# Substitutions in a minibinder for a Rhizobium transglutaminase superfamily protein

The target, a transglutaminase superfamily protein from Rhizobium: MRKAFYASQSIYSERGPYREALMLGGDAPELTARWIGSFMQHPRGAESKERGFTTKQVIDLELRSVTEILAVAAERNLLEGDPTQIKIGGLCRDFAILAASAFRAKGIPARLRVGFADYIVPDFWEDHWLCEWHDGQHWKRLDVEFAAAGGASFNTLDVPRERFLTANEAWFRIKDEPSIGSRFGVSSLNLGGGVVRRGKPASRDRSPA

The starting binder, 75 residues long: MEEPRTAEEGFELAIEAADDPDGDEEIGEYMDMLIDLNVPPNLPAAFSLAIKAPGDRERVREIFEELLEEARRER

This is the structural model for those sequences.
């Protein structure tokens, strides 16, 4: 068990001067998710489908760390709840790392999980990020984005094991039955006008380290 | 099993595990730890490519080597 490893901030989850902001929501994962949702907006999320995703929010997707995201949130008065400000554009990774940072700031072991969810694209295991947090006995799988949005038909505060496979779990499943690999992946990106797509080569879709 | 302290160390260990015919469990463990040590947001796409070819150790190693080189450039 690697709880001590996951209780420490990384260079990407480091809080900078924003410890007090990260303490919002206390030990309640739903409140932590709602706090993040109050200043973050996913390009394919429900809010974006209803209200659009602006060029400013597409530019926000280039933010890489918790400190950078929270600096922008502070500059836009989003941490103070200013309703006139446009939320920060972010991907599932950014929601997850903000949650991990918040849990770690409270002394709660937390870790990111990259894997595949079957509840995003029908009949498909879509690449997805969750935040796992440790309640003292078990790792719980928080889908920050879906918990913030509300209305899911499953427990978004501890995603059922059959709805999300970690990369490791998917690895062994595909090793045992290679033909199912075509059902895992990244669906078409829909990031508000294709700016990200124009910046990417078409031959490989890789995450750099 | 070693605990890497940097992304560079983590990818070096993952490459060693990919070269080991019995290293599948270590590959998974290192991928989990690398998520917290790594830099960029497109890591899920690299993992998707790696996991779609688990029997192709050369492809898995190539993916991790490219990530290692990127980590070294960011030192």
């Amino acid at each position: 068990m690697r709880k001590a490893f996951y209780a420490s901030q990384s260079i990407y989850s480091e809080r900078g001067p924003y410890r007090e902001a990260l303490m919002l929501g206390g030990d309640a994962p739903e409140l932590t998710a709602r706090w993040i949702g109050s200043f973050m907006q996913h390009p394919r999320g429900a809010e974006s489908k209803e209200r659009g995703f602006t060029t400013k929010q597409v530019i926000d997707l280039e933010l890489r760390s918790v400190t950078e995201i929270l600096a922008v949130a502070a500059e836009r008065n989003l941490l103070e709840g200013d309703p006139t400000q446009i939320k920060i554009g972010g991907l599932c990774r950014d929601f997850a790392i903000l949650a991990a940072s918040a849990f770690r700031a409270k002394g709660i072991p937390a870790r990111l999980r990259v894997g595949f969810a079957d509840y995003i694209v029908p009949d498909f295991w879509e690449d997805h990020w969750l935040c796992e947090w440790h309640d003292g006995q078990h790792w719980k799988r928080l889908d920050v984005e879906f918990a913030a949005a509300g209305g899911a038909s499953f427990n978004t505060l501890d995603v059922p094991r059959e709805r999300f496979l970690t990369a490791n779990e998917a690895w062994f499943r595909i090793k045992d039955e290679p033909s199912i690999g075509s059902r895992f992946g990244v669906s078409s990106l829909n990031l508000g006008g294709g700016v990200v797509r124009r910046g990417k080569p078409a031959s490989r879709d890789r995450s750099p380290a | 099993m070693e605990e890497p302290r940097t992304a560079e160390e983590g990818f070096e260990l993952a490459i060693e595990a990919a070269d080991d015919p019995d290293g599948d469990e270590e590959i998974g463990e290192y991928m989990d730890m690398l998520i917290d040590l790594n830099v960029p947001p497109n890591l899920p796409a690299a993992f998707s490519l790696a996991i779609k070819a688990p029997g192709d150790r050369e492809r898995v190693r190539e993916i991790f080597e490219e990530l290692l080189e990127e980590a070294r450039r960011e030192r």

The binder's second and third helices lie across a site that includes target Val114, Phe116, Trp129 and Trp171, along with the positively charged Arg2, Arg104, Arg113 and Lys175. All structures and binding outcomes here are computed, not measured. Each mutant is made from the best design so far, called the template, and compared with it.

## Aspartate 24 to methionine

Problem: Binder Asp24, in helix 2, rests against target Trp171 and Phe172 and forms a salt bridge with Lys175. Is methionine a gain-of-affinity substitution?

Solution: No, it reduces predicted affinity. The mutant has no reliable modelled pose, though losing the charge pair is a plausible cause.

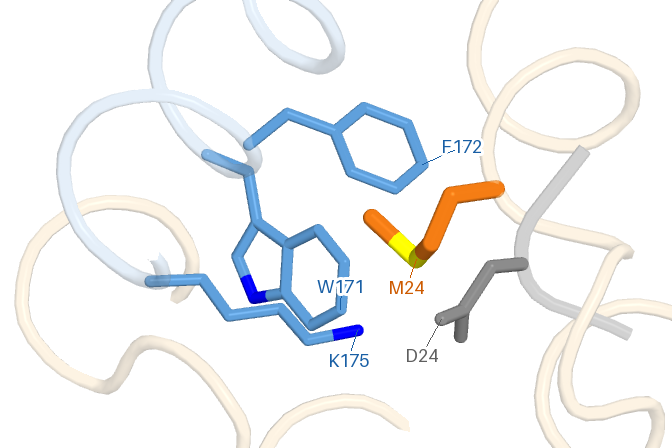
Aspartate 24 to methionine, with the old side chain gray, the new one orange, and target Trp171, Phe172 and Lys175 blue. In every panel, a dashed line is a polar contact in that particular model; some don't hold up in repeat predictions, and the text doesn't count them.

## Leucine 43 to serine, proline 54 to glycine

Problem: Binder Leu43, in helix 3, makes no consistent contact, while loop residue Pro54 meets target Trp171, Ile174 and Lys175. Is this mutant better, worse or the same?

Solution: About the same in prediction, so the template stays. The binder shifts, Ser43 finds no steady partner, and Gly54 only grazes target Trp171 and Lys175. The proline's packing seems dispensable in this pairing.

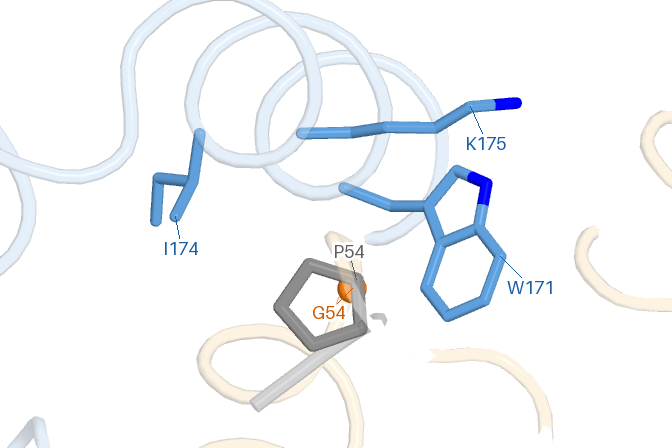
Proline 54 to glycine, beside target Trp171, Ile174 and Lys175.

## Aspartate 24 to threonine, valine 60 to alanine

Problem: Binder Asp24 pairs with target Lys175, and binder Val60, in helix 4, touches target Trp171. Would you keep this mutant or drop it?

Solution: Drop it; predicted binding suffers. Its placement is uncertain, and either the missing charge or the smaller side chain at 60 could be responsible.

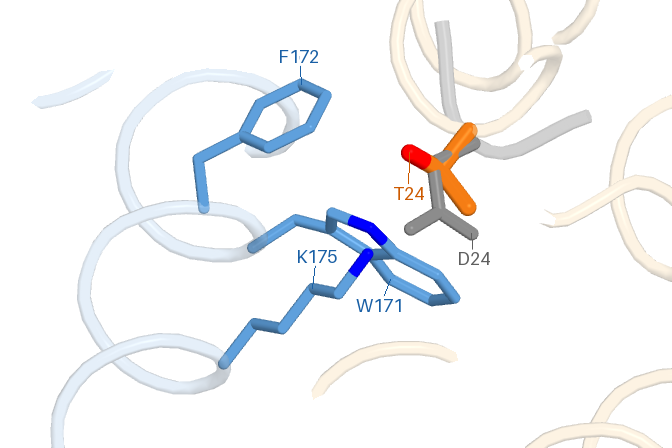
Aspartate 24 to threonine, overlaid on the template's pose, with target Trp171, Phe172 and Lys175.

## Alanine 50 to isoleucine

Problem: Binder Ala50, in helix 3, scarcely reaches target Trp171. With isoleucine, would the complex be more or less stable?

Solution: Far more stable, by prediction, and this becomes the template. Ile50 presses against target Trp171, probably filling space that alanine leaves empty. As the binder resettles, its Met31 meets target Ala167 and Trp171, and its Asp24 gains a backbone hydrogen bond with Trp171, while some contacts with target Arg2 disappear.

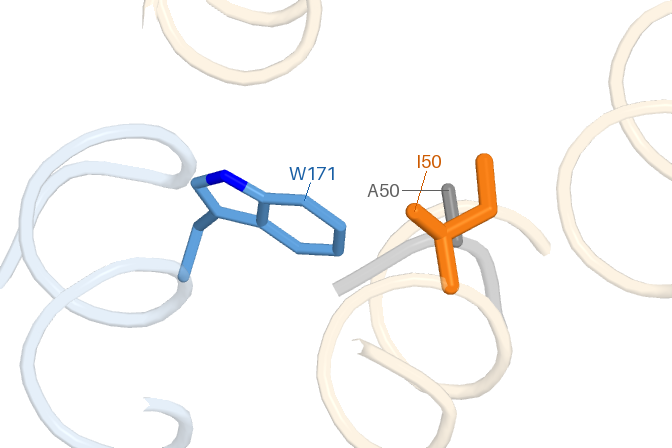
Alanine 50 to isoleucine, beside target Trp171.

## Isoleucine 51 to tryptophan

Problem: Binder Ile51, in helix 3, nestles among target Phe116, Ala170, Trp171, Ile174 and Phe184. Would the tryptophan mutant outcompete the template?

Solution: No, it is predicted to lose by a wide margin. Trp51 lies against target Val114, Phe116 and Ala167, and the displaced binder loses its Asp24 hydrogen bond. The double ring is probably too large for the original pocket.

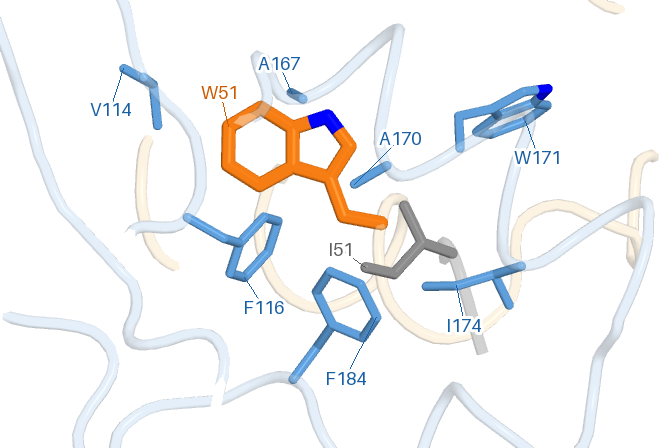
Isoleucine 51 to tryptophan, with target residues including Val114, Phe116, Trp171 and Phe184.

## Aspartate 24 to valine, methionine 31 to tyrosine

Problem: Binder Asp24 bonds with target Trp171 and Lys175, while binder Met31, also in helix 2, touches target Ala167 and Trp171. Is this a gain-of-affinity pair?

Solution: No, predicted affinity falls sharply, and no dependable pose emerges. Lost charge and crowding by a rigid ring may both contribute.

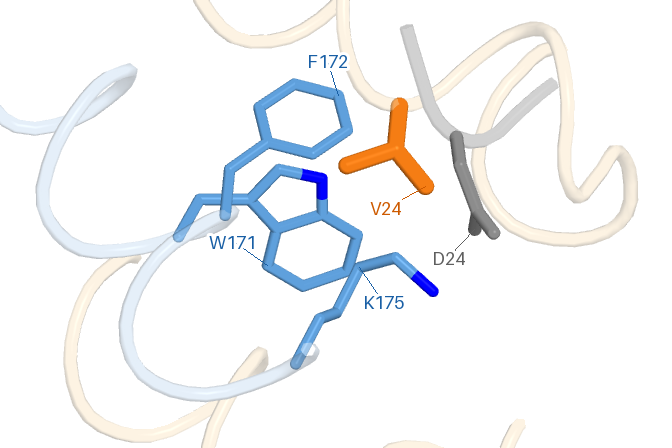
Aspartate 24 to valine, overlaid on the template's pose, with target Trp171, Phe172 and Lys175.

## Aspartate 24 to leucine, proline 44 to methionine

Problem: Binder Asp24 pairs with target Lys175, and binder Pro44, in helix 3, sits against target Val114, Asp127 and Trp129. Does this mutant bind better, worse or the same?

Solution: Worse, as modelled. Leu24 keeps the backbone bond to target Trp171 but cannot form a salt bridge. Met44 trades target Trp129 for Gly115 and Phe116. Either change could carry the cost.

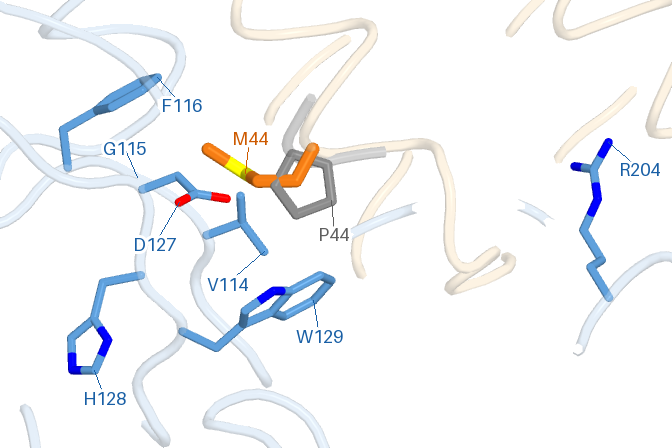
Proline 44 to methionine, with target residues including Val114, Phe116, Asp127 and Trp129.

## Glutamate 25 to arginine, aspartate 32 to serine

Problem: In helix 2, binder Glu25 brushes target Phe172, and binder Asp32 hydrogen bonds to target Thr166 and the backbone of Ala167 and Asn168. Keep this mutant or drop it?

Solution: Drop it; computed binding suffers greatly. In a shifted pose, Arg25 still only brushes target Phe172, and Ser32 merely grazes target Arg113. The lost hydrogen bonds may matter, but the two substitutions' effects cannot be separated.

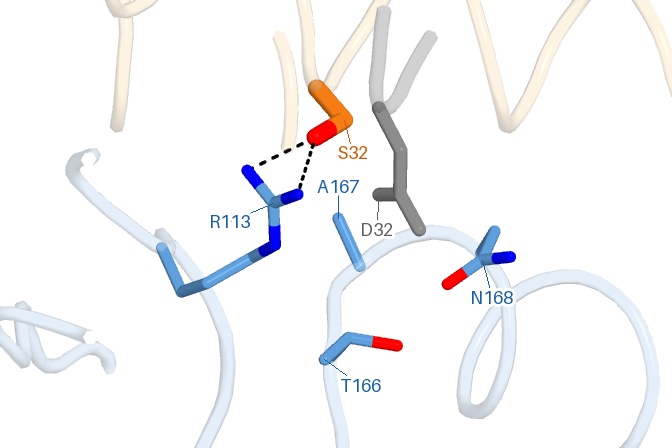
Aspartate 32 to serine, beside target Arg113, Thr166, Ala167 and Asn168.

## Alanine 45 to leucine

Problem: Binder Ala45, in helix 3, lightly contacts target Val186. Would leucine make the complex more or less stable?

Solution: About equally stable in prediction, so alanine stays. Leu45 reaches target Val195, a contact that apparently adds little.

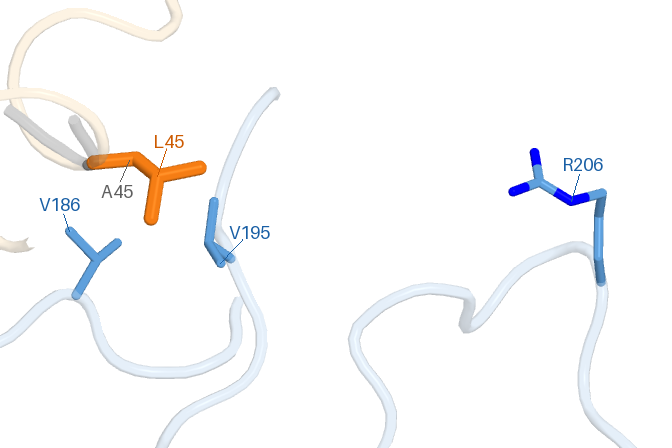
Alanine 45 to leucine, beside target Val186, Val195 and Arg206.

## Proline 54 to leucine

Problem: Binder Pro54 now leans on target Trp171 and Lys175. Would the leucine mutant outcompete the template?

Solution: No, it is expected to lose. Leu54 adds contact with target Ile174, but the binder moves and its Lys52 stops packing against target Phe184. Since the earlier glycine mutant holds level, extra bulk seems a likelier cause than losing proline's rigidity.

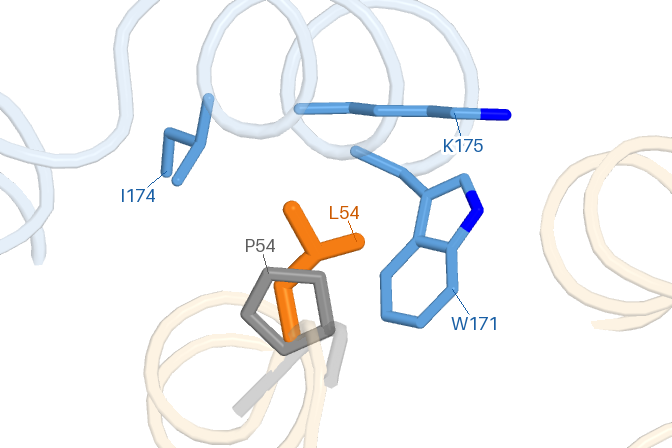
Proline 54 to leucine, beside target Trp171, Ile174 and Lys175.

## Methionine 31 to tyrosine, proline 44 to aspartate

Problem: Binder Met31 touches target Ala167 and Trp171, and binder Pro44 touches target Val114, Asp127 and Trp129. Do these substitutions gain affinity?

Solution: No, modelled affinity drops steeply. The pose changes, Tyr31 loses target Trp171, and Asp44 hardly reaches target Trp129. Tyrosine may fit poorly, and aspartate may be repelled by target Asp127.

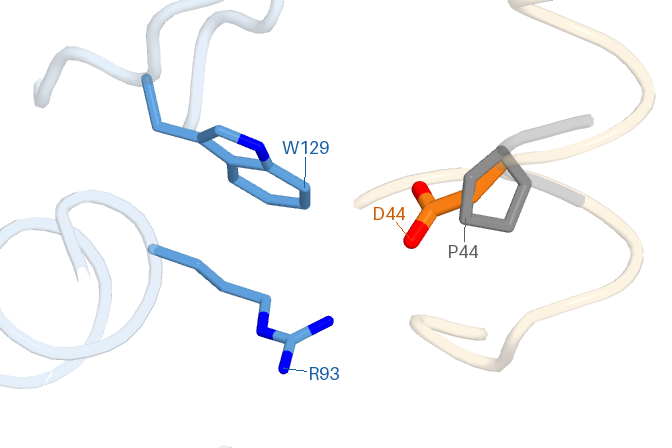
Proline 44 to aspartate, with the template overlaid on the new pose, beside target Arg93 and Trp129.

## Asparagine 38 to phenylalanine

Problem: Binder Asn38, in a loop, lies against target Ile11 and Tyr12. Is phenylalanine better, worse or the same?

Solution: About the same, as computed, and the template stands. Phe38 only skims target Tyr12. The binder shifts, and its Asp36 swaps a salt bridge with target Arg113 for one with Arg104, so gains and losses may cancel.

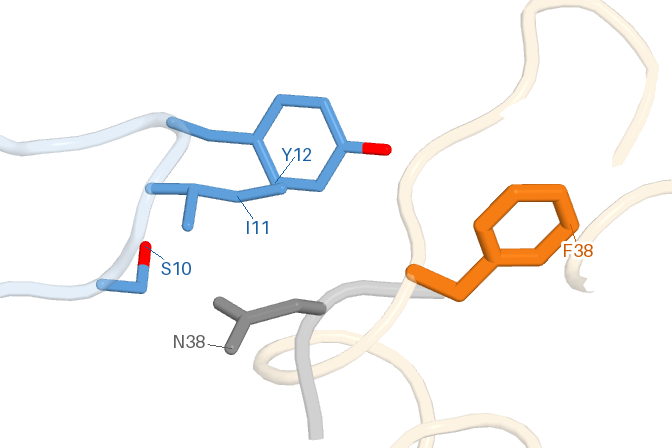
Asparagine 38 to phenylalanine, beside target Ser10, Ile11 and Tyr12.

## Aspartate 32 to lysine

Problem: Binder Asp32 hydrogen bonds to target Thr166, Ala167 and Asn168. Would you keep this charge reversal or drop it?

Solution: Keep it; predicted binding improves, making this the template. Lys32 gives up those bonds and simply rests on target Asn168. In the adjusted pose, binder Met31 also reaches that asparagine, and binder Ile35 leaves target Leu112 and Val114 for Ala167. These contacts do not clearly explain the gain.

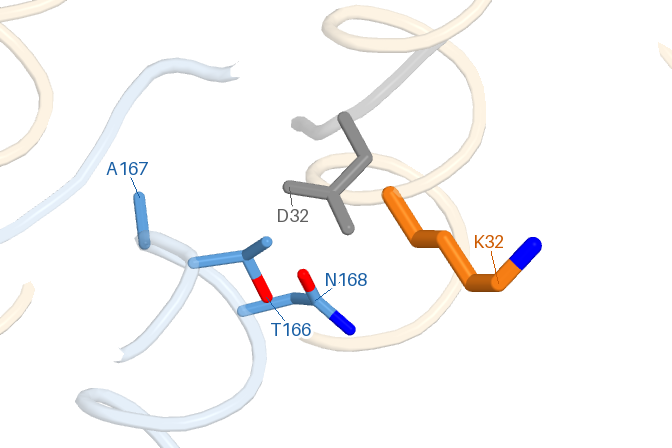
Aspartate 32 to lysine, beside target Thr166, Ala167 and Asn168.

## Glycine 28 to phenylalanine, methionine 31 to leucine

Problem: Binder Gly28, in helix 2, skims target Asn168, Trp171 and Phe172, while binder Met31 contacts target Ala167, Asn168 and Trp171. Would the mutant complex be more or less stable?

Solution: Much less stable, by prediction, with no trustworthy pose. There may be no room for a ring at 28, or branched leucine may fit less well than flexible methionine.

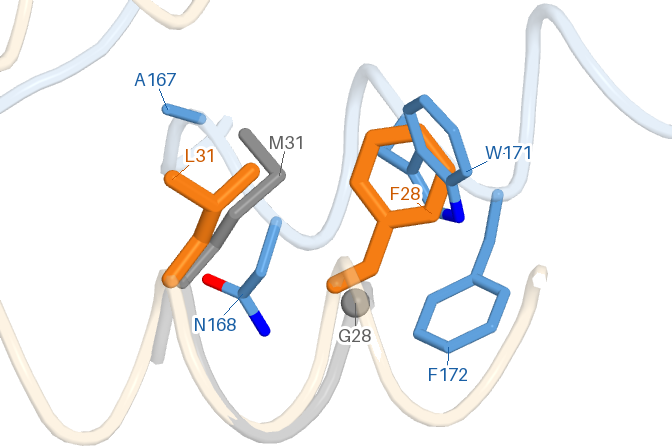
Glycine 28 to phenylalanine and methionine 31 to leucine, overlaid on the template's pose, with target Ala167, Asn168, Trp171 and Phe172.

## Aspartate 36 to phenylalanine, isoleucine 51 to aspartate

Problem: Binder Asp36, in helix 2, has a salt bridge with target Arg113 and a backbone hydrogen bond with Tyr6. Binder Ile51 fills the pocket by target Phe116 and Trp171. Would this mutant outcompete the template?

Solution: No, it is predicted to lose heavily and cannot be placed reliably. Removing a salt bridge and putting charge into a hydrophobic pocket are both likely penalties.

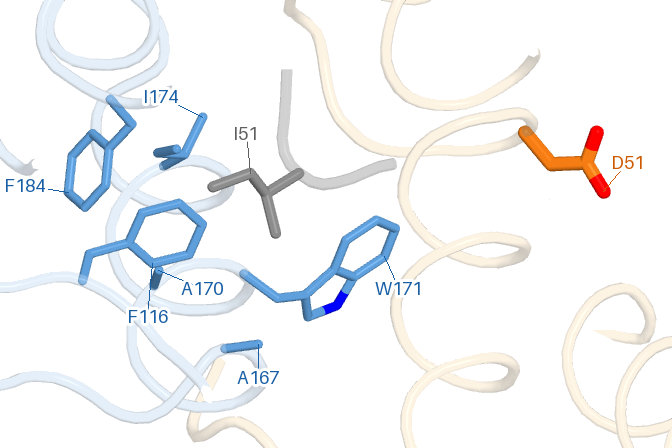
Isoleucine 51 to aspartate, overlaid on the template's pose, with target residues including Phe116, Trp171, Ile174 and Phe184.

## Lysine 32 to aspartate, isoleucine 35 to serine

Problem: In helix 2, binder Lys32 touches target Asn168, and binder Ile35 touches target Arg113 and Ala167. Is this a gain-of-affinity pair?

Solution: Yes, predicted affinity improves, and this becomes the template. The pose shifts, Asp32 regains its hydrogen bonds, and Ser35 tucks against target Arg113 and Val114, hydrogen bonding to the latter's backbone. Only Ser35 distinguishes this mutant from the template before Lys32, which suggests that its small polar side chain supplies the net gain.

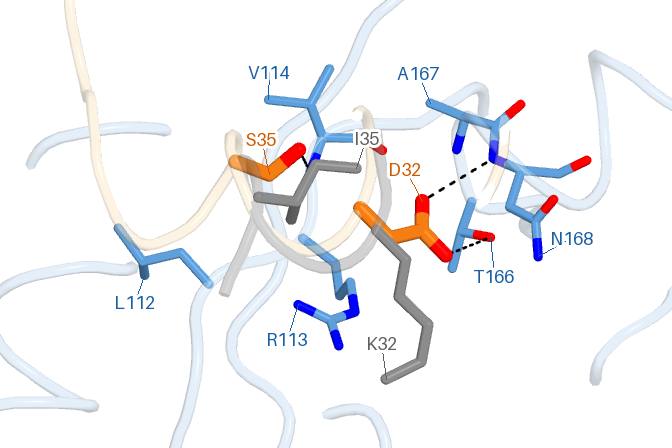
Lysine 32 to aspartate and isoleucine 35 to serine, with the previous binder overlaid on the new pose, beside target residues including Arg113, Val114, Thr166 and Asn168.

## Glutamate 3 to leucine, serine 35 to tyrosine

Problem: Binder Glu3, in a loop, forms a salt bridge with target Arg2, and binder Ser35 bonds to the backbone of target Val114. Is this mutant better, worse or the same?

Solution: Far worse, as modelled. Leu3 touches target Arg2 and Tyr35 meets target Leu112, Val114 and Trp129, but both polar bonds vanish. Binder Met31 also loses target Ala167 and Trp171. Tyrosine may push the helix aside, though the lost salt bridge could matter too.

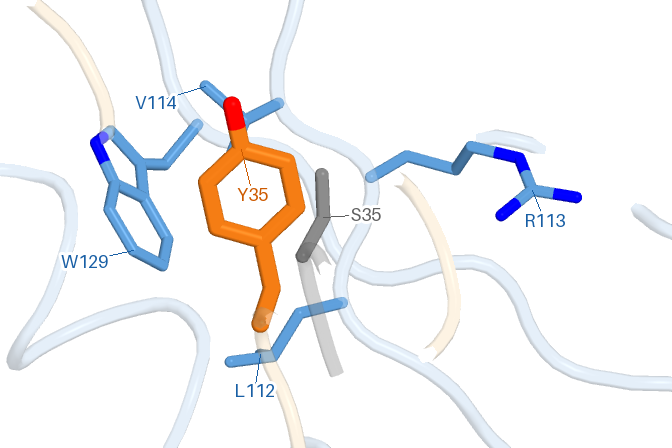
Serine 35 to tyrosine, beside target Leu112, Arg113, Val114 and Trp129.

## What this target wants

The best design carries alanine 50 to isoleucine and isoleucine 35 to serine, and is predicted to bind far better than the start, with a confidently modelled interface.

Its sequence: MEEPRTAEEGFELAIEAADDPDGDEEIGEYMDMLSDLNVPPNLPAAFSLIIKAPGDRERVREIFEELLEEARRER

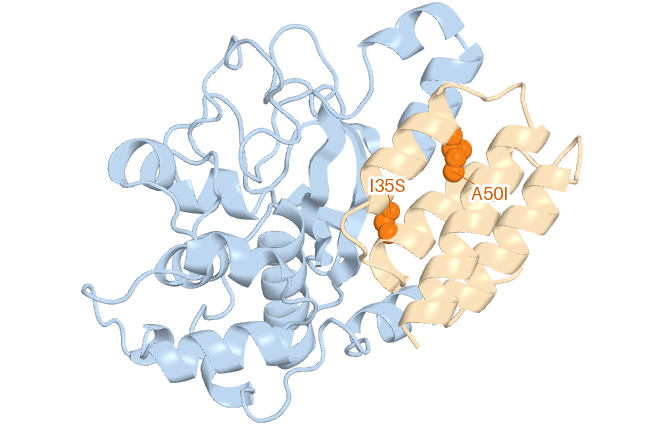
The final complex, with the target pale blue, the binder pale orange, and side chains that differ from the start as orange spheres.

The predictions favor aliphatic side chains around target Trp171, especially binder Ile50 and Ile51, supported by Met31. They also favor binder Asp24 opposite target Lys175, and a small hydrogen bonding residue at binder 35 beside the backbone of target Val114. Binder Pro44 covers target Trp129, and binder Asp36 pairs with a target arginine. Binder position 32 depends on context: lysine ranks higher alongside Ile35, yet the best design has aspartate with Ser35.

The predictions argue against tryptophan at binder 51, leucine at 54 and removing the charge at 24. On the weaker evidence of paired substitutions, they also argue against aromatic rings at 28, 31, 35 and 36, and aspartate at 44 or 51.